The target is a DUF6522 family protein from Rhodobacterales, or possibly one domain of it. Its binding site spans several β-strands, the adjoining helices and a loop.

Target sequence: MRIGIVNGRFSIEAEDLAPLLGVAPAEVPLLMRRGEITGVVEEGRDSDAGRFRVTFRHRGTRLRFTVDAEGNVLTRSRVER

The starting design is a 90-residue minibinder: NIPKYIIKVLLVKFLNPNKSPGSNFVRSPNLIIVPIIDLEKPKYKIYLIPVKSLDKELVERIVKELMEENGIDPKDAVVEIKELEVEDEQ

Folding the sequences together gives this model.
Amino acid sequence: MRIGIVNGRFSIEAEDLAPLLGVAPAEVPLLMRRGEITGVVEEGRDSDAGRFRVTFRHRGTRLRFTVDAEGNVLTRSRVER
Amino acid sequence: NIPKYIIKVLLVKFLNPNKSPGSNFVRSPNLIIVPIIDLEKPKYKIYLIPVKSLDKELVERIVKELMEENGIDPKDAVVEIKELEVEDEQ
């Protein structure tokens, strides 16, 4: 999973996200336009300053990444409901 | 002219803004920008942009800048806006 960062703007490829959420790549943009897949970025503070937390949700799945300012994924977690 | 692009912008708010409970990560509004109608090409770049506010002027400037970076003439595009609230989860 690659997360691009340019000028504080995070980008993802649907092809990378799709298998992690169990959907076809073409479904990702459709589901995101409808708000059925969401993605949000949260900025770290204190001991996590300079890091970001990226969270994707689809149905009962929460997929979460911690990234640094260079876009390196430091941690990954997954929660199913 | 019929627009060549329909750009979806989701204005994302947290139900409990300012701080994620029990974490060092700060909640702020986000934009989700899904730029493209081409169902035959699954390689879409989707943007997630944390912002300080959802001011119309700020959102419009960000969308314009992204269109320029992607070679999209604003005259060829329609921007659709949707508001979205996300739940407070750990």
């Amino acid at each position: 999973m690659r997360i691009g960062i340019v000028n504080g703007r995070f980008s993802i490829e649907a092809e990378d996200l799709a298998p992690l959420l169990g959907v076809a790549p073409a479904e990702v943009p459709l589901l995101m336009r409808r708000g059925e897949i969401t993605g949000v970025v949260e900025e770290g503070r204190d001991s996590d300053a300079g890091r970001f937390r990226v969270t994707f949700r689809h149905r009962g799945t929460r997929l979460r990444f911690t990234v640094d300012a260079e876009g390196n994924v430091l941690t990954r977690s997954r929660v199913e409901r | 002219n019929i627009p060549k692009y329909i750009i979806k912008v989701l204005l994302v708010k947290f139900l409990n803004p300012n701080k994620s409970p029990g974490s060092n990560f700060v909640r702020s509004p986000n934009l989700i920008i899904v730029p493209i109608i081409d169902l035959e090409k699954p390689k879409y770049k989707i943007y997630l942009i944390p912002v300080k506010s959802l001011d119309k002027e700020l959102v419009e400037r960000i969308v314009k800048e992204l269109m320029e970076e992607n070679g999209i003439d604003p005259k060829d595009a329609v921007v659709e806006i949707k508001e979205l609230e996300v739940e407070d989860e750990q």

All structures here are computed, and each change in binding is a prediction, not a measurement. Every candidate makes substitutions in the best design so far, initially the starting design, and is compared with it.

For binding to the target, changing isoleucine 49 to proline is predicted to be very harmful. Both residues touch target Arg9, so that contact does not explain the loss. The position lies in the binder's third strand, which pairs with the target through backbone hydrogen bonds, and proline probably distorts that strand. The candidate is discarded.

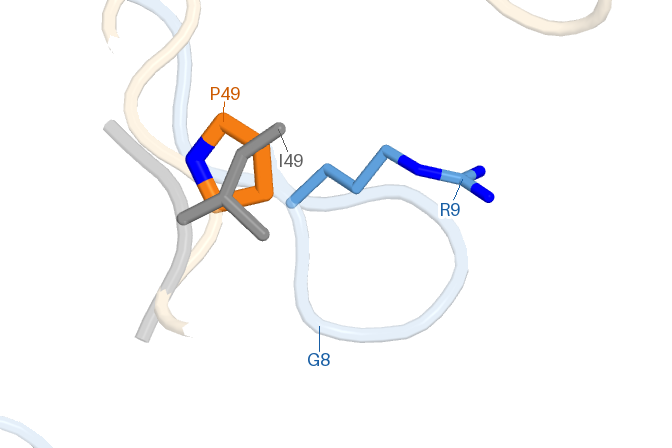
Binder isoleucine 49 to proline near target Gly8 and Arg9, with the old side chain gray, the new one orange and target residues blue. Here and below, any dashes link polar atoms that lie close in one sampled model; some don't hold up in repeat predictions, and the text doesn't count them.

Leucine 10 to arginine renders the binder neither more nor less potent in the prediction. This first-strand leucine only grazes the target, whereas arginine lies against target Arg33 and hydrogen-bonds to the backbone of Met32 and Arg33. The cost of bringing positive charges together may offset those bonds. Leucine stays.

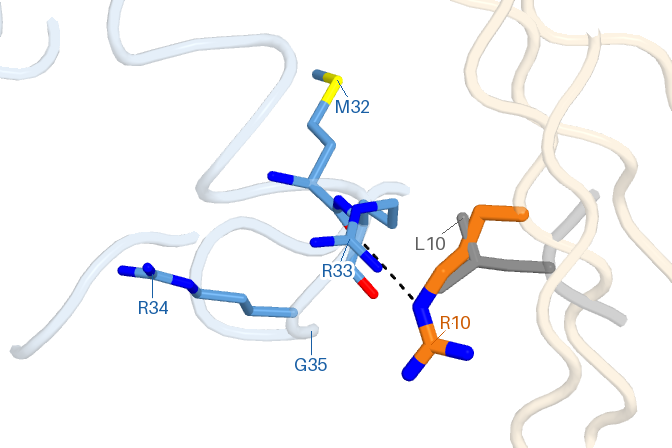
Binder leucine 10 to arginine, with target Met32, Arg33, Arg34 and Gly35.

The predicted effect of isoleucine 46 to tyrosine on binding is detrimental. In the third strand, isoleucine rests against target Ile12 and Met32. Tyrosine keeps the backbone bond to Ile12 and the contact with Met32, but its ring leaves Ile12 for Ala14 and Val28. This hydrophobic patch seems to suit a compact side chain, and isoleucine is retained.

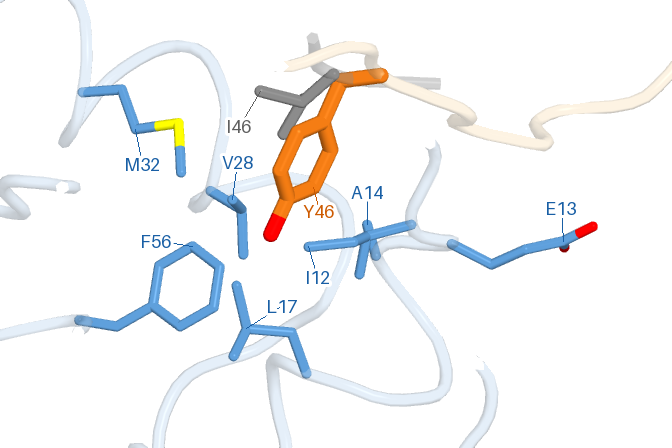
Binder isoleucine 46 to tyrosine, with target residues including Ile12, Ala14, Val28 and Met32.

Modelling isoleucine 46 to lysine suggests much poorer binding. The backbone bond survives again, but the side chain now rests only against target Met32. Lysine probably fares worse than tyrosine because it brings a charge into nonpolar surroundings, where shedding water is costly. It too is rejected.

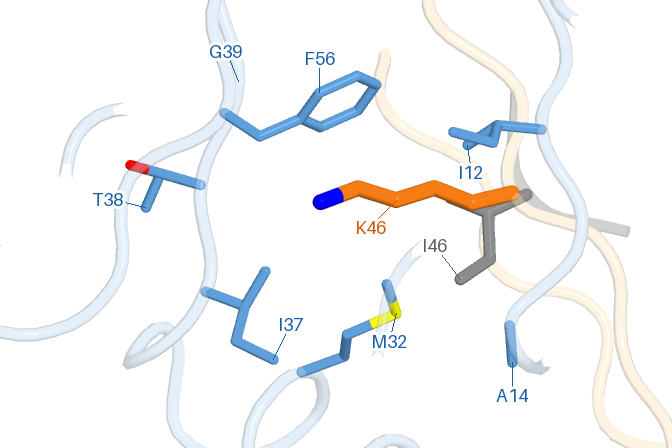
Binder isoleucine 46 to lysine, with target residues including Ile12, Met32 and Phe56.

The expected effect of phenylalanine 25 to isoleucine, together with tyrosine 47 to asparagine, is that binding gets weaker. From a binder loop, phenylalanine spreads across target Glu42, Gly44, Asp48, Phe52 and Arg53, while isoleucine reaches only Glu42 and Arg53. In the third strand, asparagine largely gives up the tyrosine's contact with target Ser11. Either lost ring could be responsible, and neither substitution is kept.

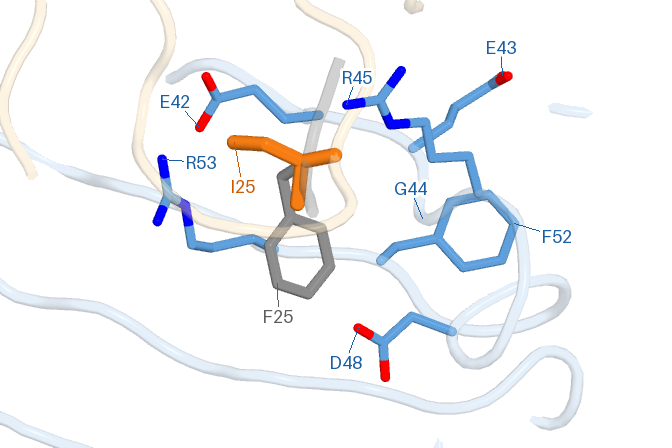
Binder phenylalanine 25 to isoleucine, with target residues including Glu42, Asp48, Phe52 and Arg53.

For leucine 48 to lysine with glutamine 90 to arginine, the computed verdict is strongly destabilizing for binding. The third-strand leucine sits against target Gly39, Val41 and Phe56. Lysine keeps these neighbours, adds Val54 and hydrogen-bonds to the backbone of Thr55, yet burying its charge may cost more than this returns. At the binder's tail, a backbone bond to target Arg62 also disappears, so the blame cannot be assigned. Both substitutions are dropped.

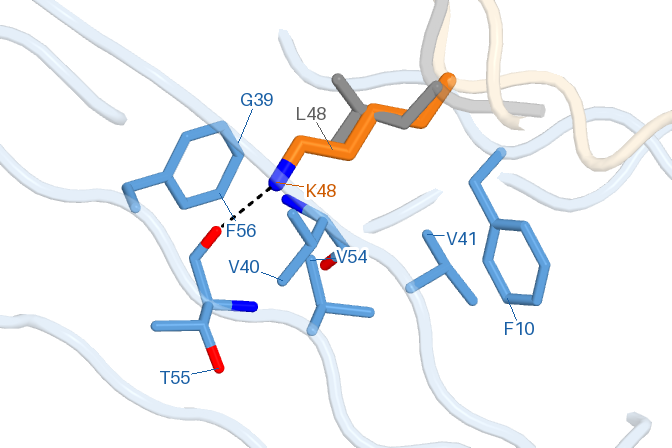
Binder leucine 48 to lysine, with target residues including Val41, Val54, Thr55 and Phe56.

For binding to the target, combining phenylalanine 25 to histidine with valine 34 to tyrosine is predicted to be harmful. Histidine stays on the same target surface and gains Glu43, but loses Asp48 and Phe52. In the second strand, tyrosine hydrogen-bonds to the backbone of target Arg33 but gives up the valine's close fit against Pro29 and Arg33. Poorer packing at either position could explain the result, and the pair is set aside.

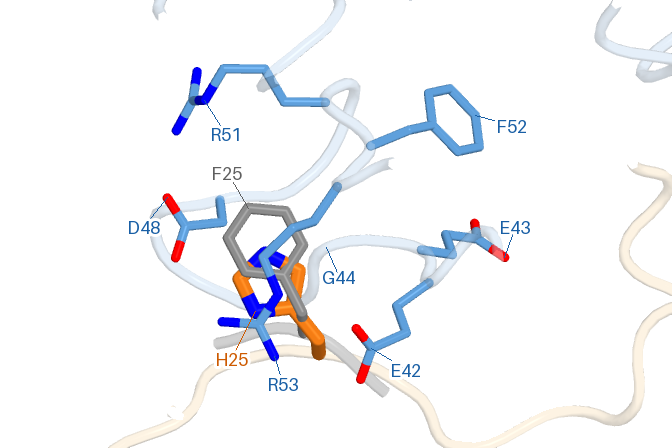
Binder phenylalanine 25 to histidine, with target residues including Glu42, Glu43, Phe52 and Arg53.

Tyrosine 47 to arginine with leucine 48 to glutamine renders the binder far less potent in the prediction. Arginine adds a hydrogen bond to target Ser11. Glutamine keeps the backbone bond to target Phe10 and picks up Ile12, but loses Phe56. Both candidates with a polar residue at position 48 fare very poorly, suggesting a need for hydrophobicity, although neither tests that position alone. The original residues remain.

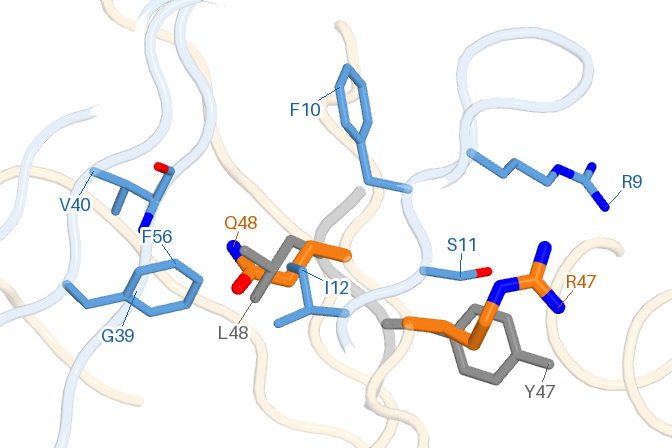
Binder tyrosine 47 to arginine and leucine 48 to glutamine, with target residues including Phe10, Ser11, Ile12 and Phe56.

The predicted effect of isoleucine 32 to lysine on binding is severely detrimental. This second-strand isoleucine lies against target Met32 and Gly39. With lysine, the binder cannot be placed reliably on the target, so no new contacts can be described. A charge plausibly disrupts this nonpolar region or the binder's own fold, and the candidate is discarded.

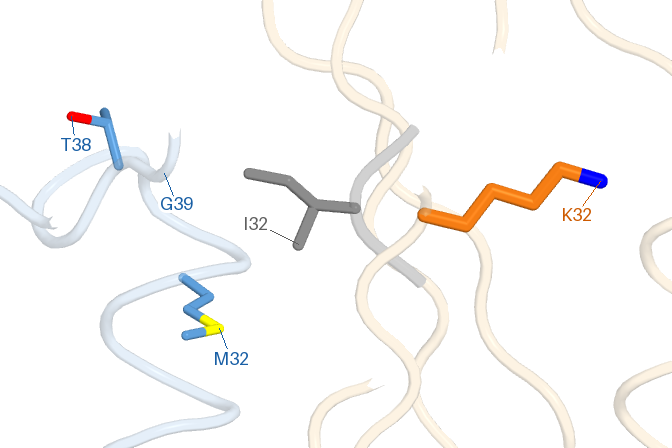
Binder isoleucine 32 to lysine, with target Met32, Thr38 and Gly39.

Modelling valine 26 to histidine alongside isoleucine 36 to tryptophan suggests essentially unchanged binding. In the binder loop, histidine preserves the valine's backbone bond to target Glu43 and its contact with Arg45. In the second strand, tryptophan covers target Pro29, Leu30 and Arg33, where isoleucine only brushes Arg33. The extra contact brings no evident net benefit, and neither substitution is adopted.

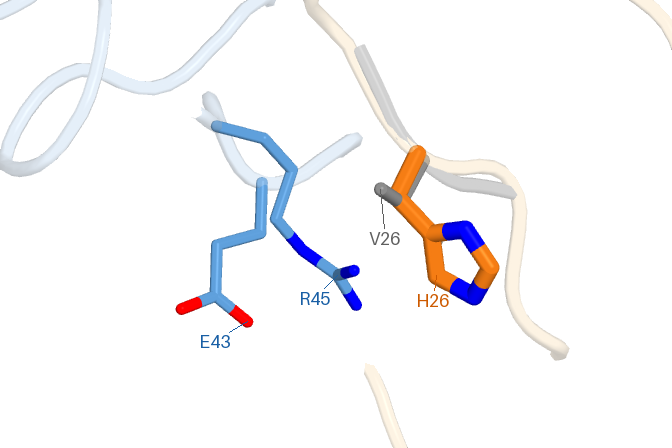
Binder valine 26 to histidine, with target Glu43 and Arg45.

The expected effect of lysine 45 to arginine, paired with leucine 66 to phenylalanine, is that binding gets neither stronger nor weaker. The third-strand arginine keeps the lysine's contact with target Ser11 and adds a salt bridge to Glu13, but such bridges often contribute little when exposed to water. In the binder's helix, position 66 only skims target Arg9 with either side chain. The best design so far stands.

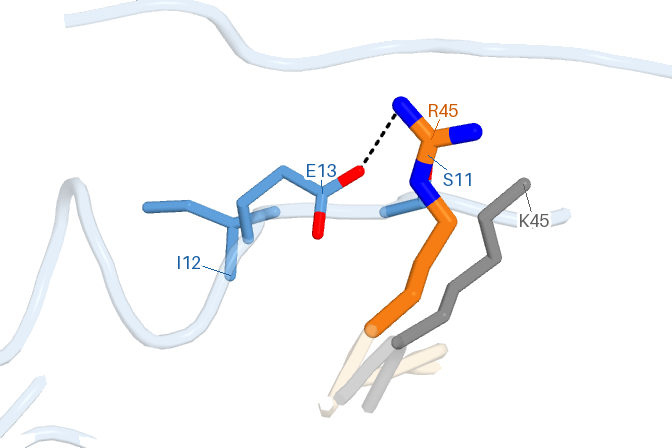
Binder lysine 45 to arginine, with target Ser11, Ile12 and Glu13.

For valine 26 to threonine with leucine 39 to lysine, the computed verdict is roughly neutral for binding. Threonine loses the contact with target Arg45 but keeps the backbone bond to Glu43, which may be what matters at this position. Lysine, in another binder loop, lets go of target Leu30. Both lost contacts appear dispensable, but the pair offers no gain and is not kept.

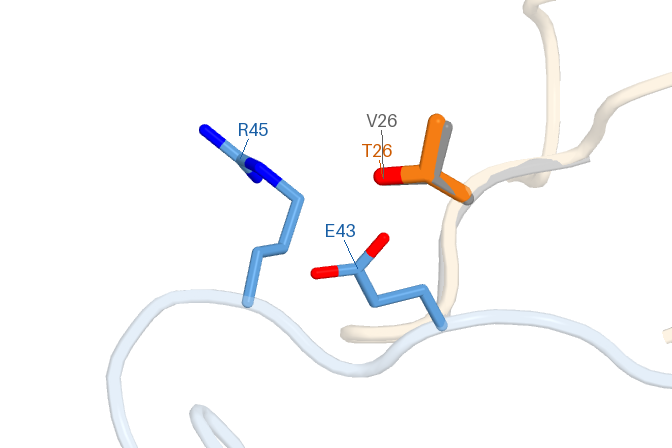
Binder valine 26 to threonine, with target Glu43 and Arg45.

For binding to the target, lysine 45 to valine is predicted to be inconsequential. The shorter side chain merely brushes target Ser11, Ile12 and Glu13. Neither the lysine's charge nor its closer contact with Ser11 seems necessary, and the design is left as it is.

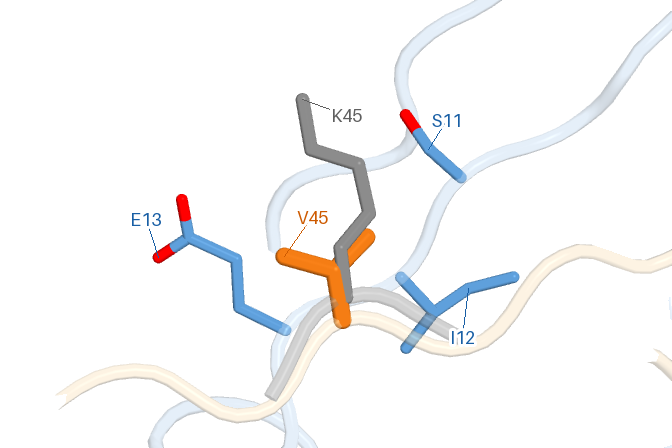
Binder lysine 45 to valine, with target Ser11, Ile12 and Glu13.

Tyrosine 44 to proline with proline 50 to isoleucine renders the binder much less potent in the prediction. These positions flank the paired stretch of the third strand. Position 44 loses its contact with target Pro29 and its backbone bond to Ala14, consistent with proline having no amide hydrogen to donate. Position 50 leaves target Phe10 and Val41 and only grazes Met32 as the whole binder shifts. Either substitution could unsettle the pairing, and both are rejected.

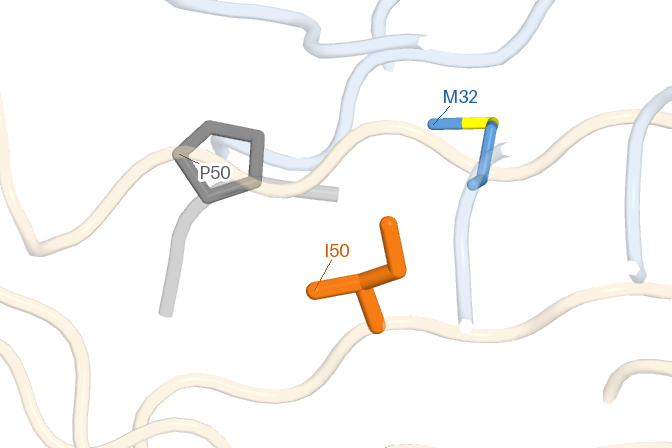
Binder proline 50 to isoleucine near target Met32, with the old binder laid onto the new pose.

The predicted effect of lysine 45 to glutamine on binding is neutral. Glutamine keeps the contact with target Ser11 and adds a hydrogen bond to it, perhaps merely replacing a bond to water. With arginine, valine and glutamine all tolerated, this position appears permissive. Lysine stays.

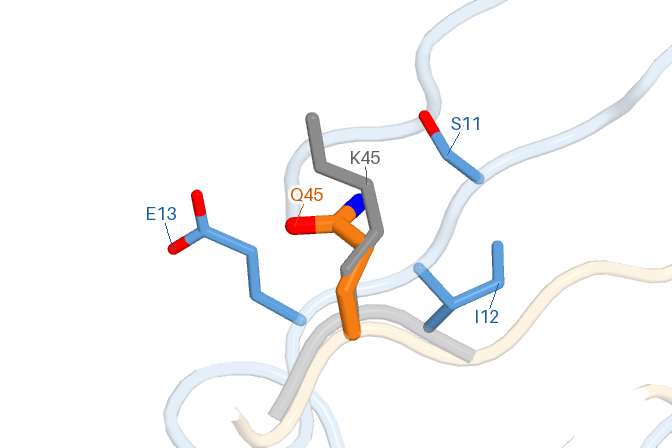
Binder lysine 45 to glutamine, with target Ser11, Ile12 and Glu13.

Modelling proline 35 to isoleucine suggests better binding. This second-strand proline scarcely reaches target Arg33, whereas isoleucine settles against Pro29 and Met32, and binder Leu10 also gains contact with Met32. The gain probably comes from covering the nonpolar face of the target helix, and perhaps from a more regular strand. This candidate becomes the best design so far.

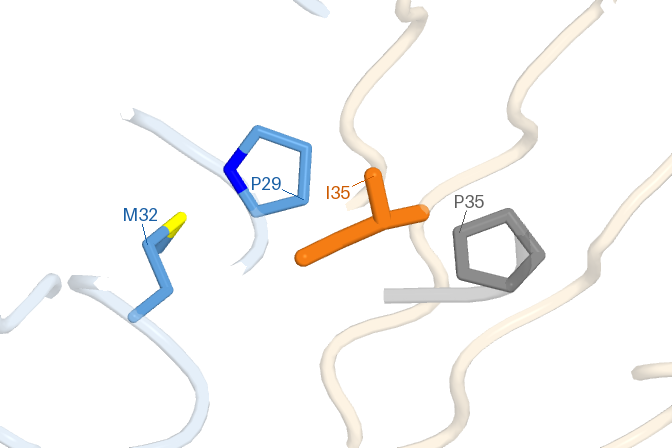
Binder proline 35 to isoleucine, with target Pro29 and Met32.

The expected effect of lysine 8 to tyrosine, together with isoleucine 33 to threonine, is that binding gets stronger. The first-strand lysine touches target Pro29 but holds its positive charge near Arg33. Tyrosine removes that repulsion and lies against both residues. In the second strand, threonine loosens the isoleucine's contact with target Met32. Tyrosine is the more plausible source of the gain, though its effect is not isolated, and both substitutions are carried forward.

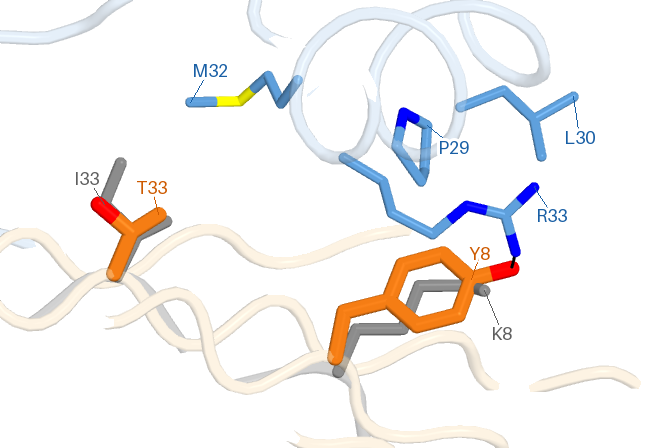
Binder lysine 8 to tyrosine and isoleucine 33 to threonine, with target Pro29, Leu30, Met32 and Arg33.

The best design overall thus differs from the start at Tyr8, Thr33 and Ile35. It is predicted to bind far better, with a confidently modelled interface.

Final sequence: NIPKYIIYVLLVKFLNPNKSPGSNFVRSPNLITVIIIDLEKPKYKIYLIPVKSLDKELVERIVKELMEENGIDPKDAVVEIKELEVEDEQ

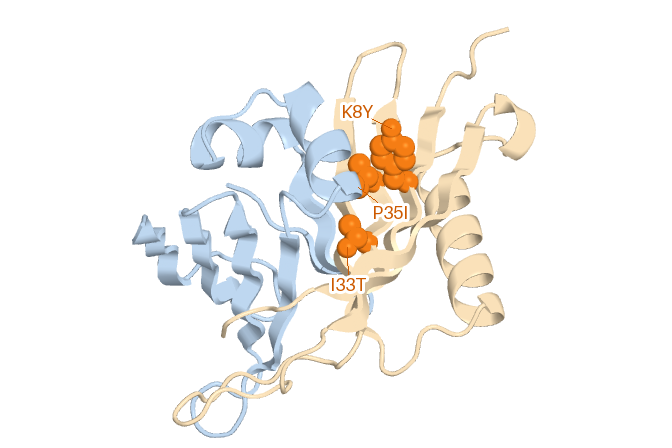
The final complex, with the target pale blue, the binder pale orange and side chains that differ from the start shown as orange spheres.

For this target, the predictions favor a regular binder strand whose Tyr44, Ile46 and Leu48 make backbone bonds to target Ala14, Ile12 and Phe10. Position 46 does best with a compact hydrophobic side chain, and paired substitutions suggest keeping leucine at 48, tyrosine at 44 and proline at 50. Toward the target helix bearing Pro29, Met32 and Arg33, the predictions favor isoleucine at binder positions 32 and 35 and, less certainly, an uncharged aromatic residue at 8. In the binder loop, Phe25 seems best left to span target Glu42, Phe52 and Arg53, while positions 26 and 45 tolerate variety. They disfavor new prolines in the pairing strand and charged or polar side chains at positions 32, 46 and probably 48, and they show little reward for extra hydrogen bonds or salt bridges at the margins.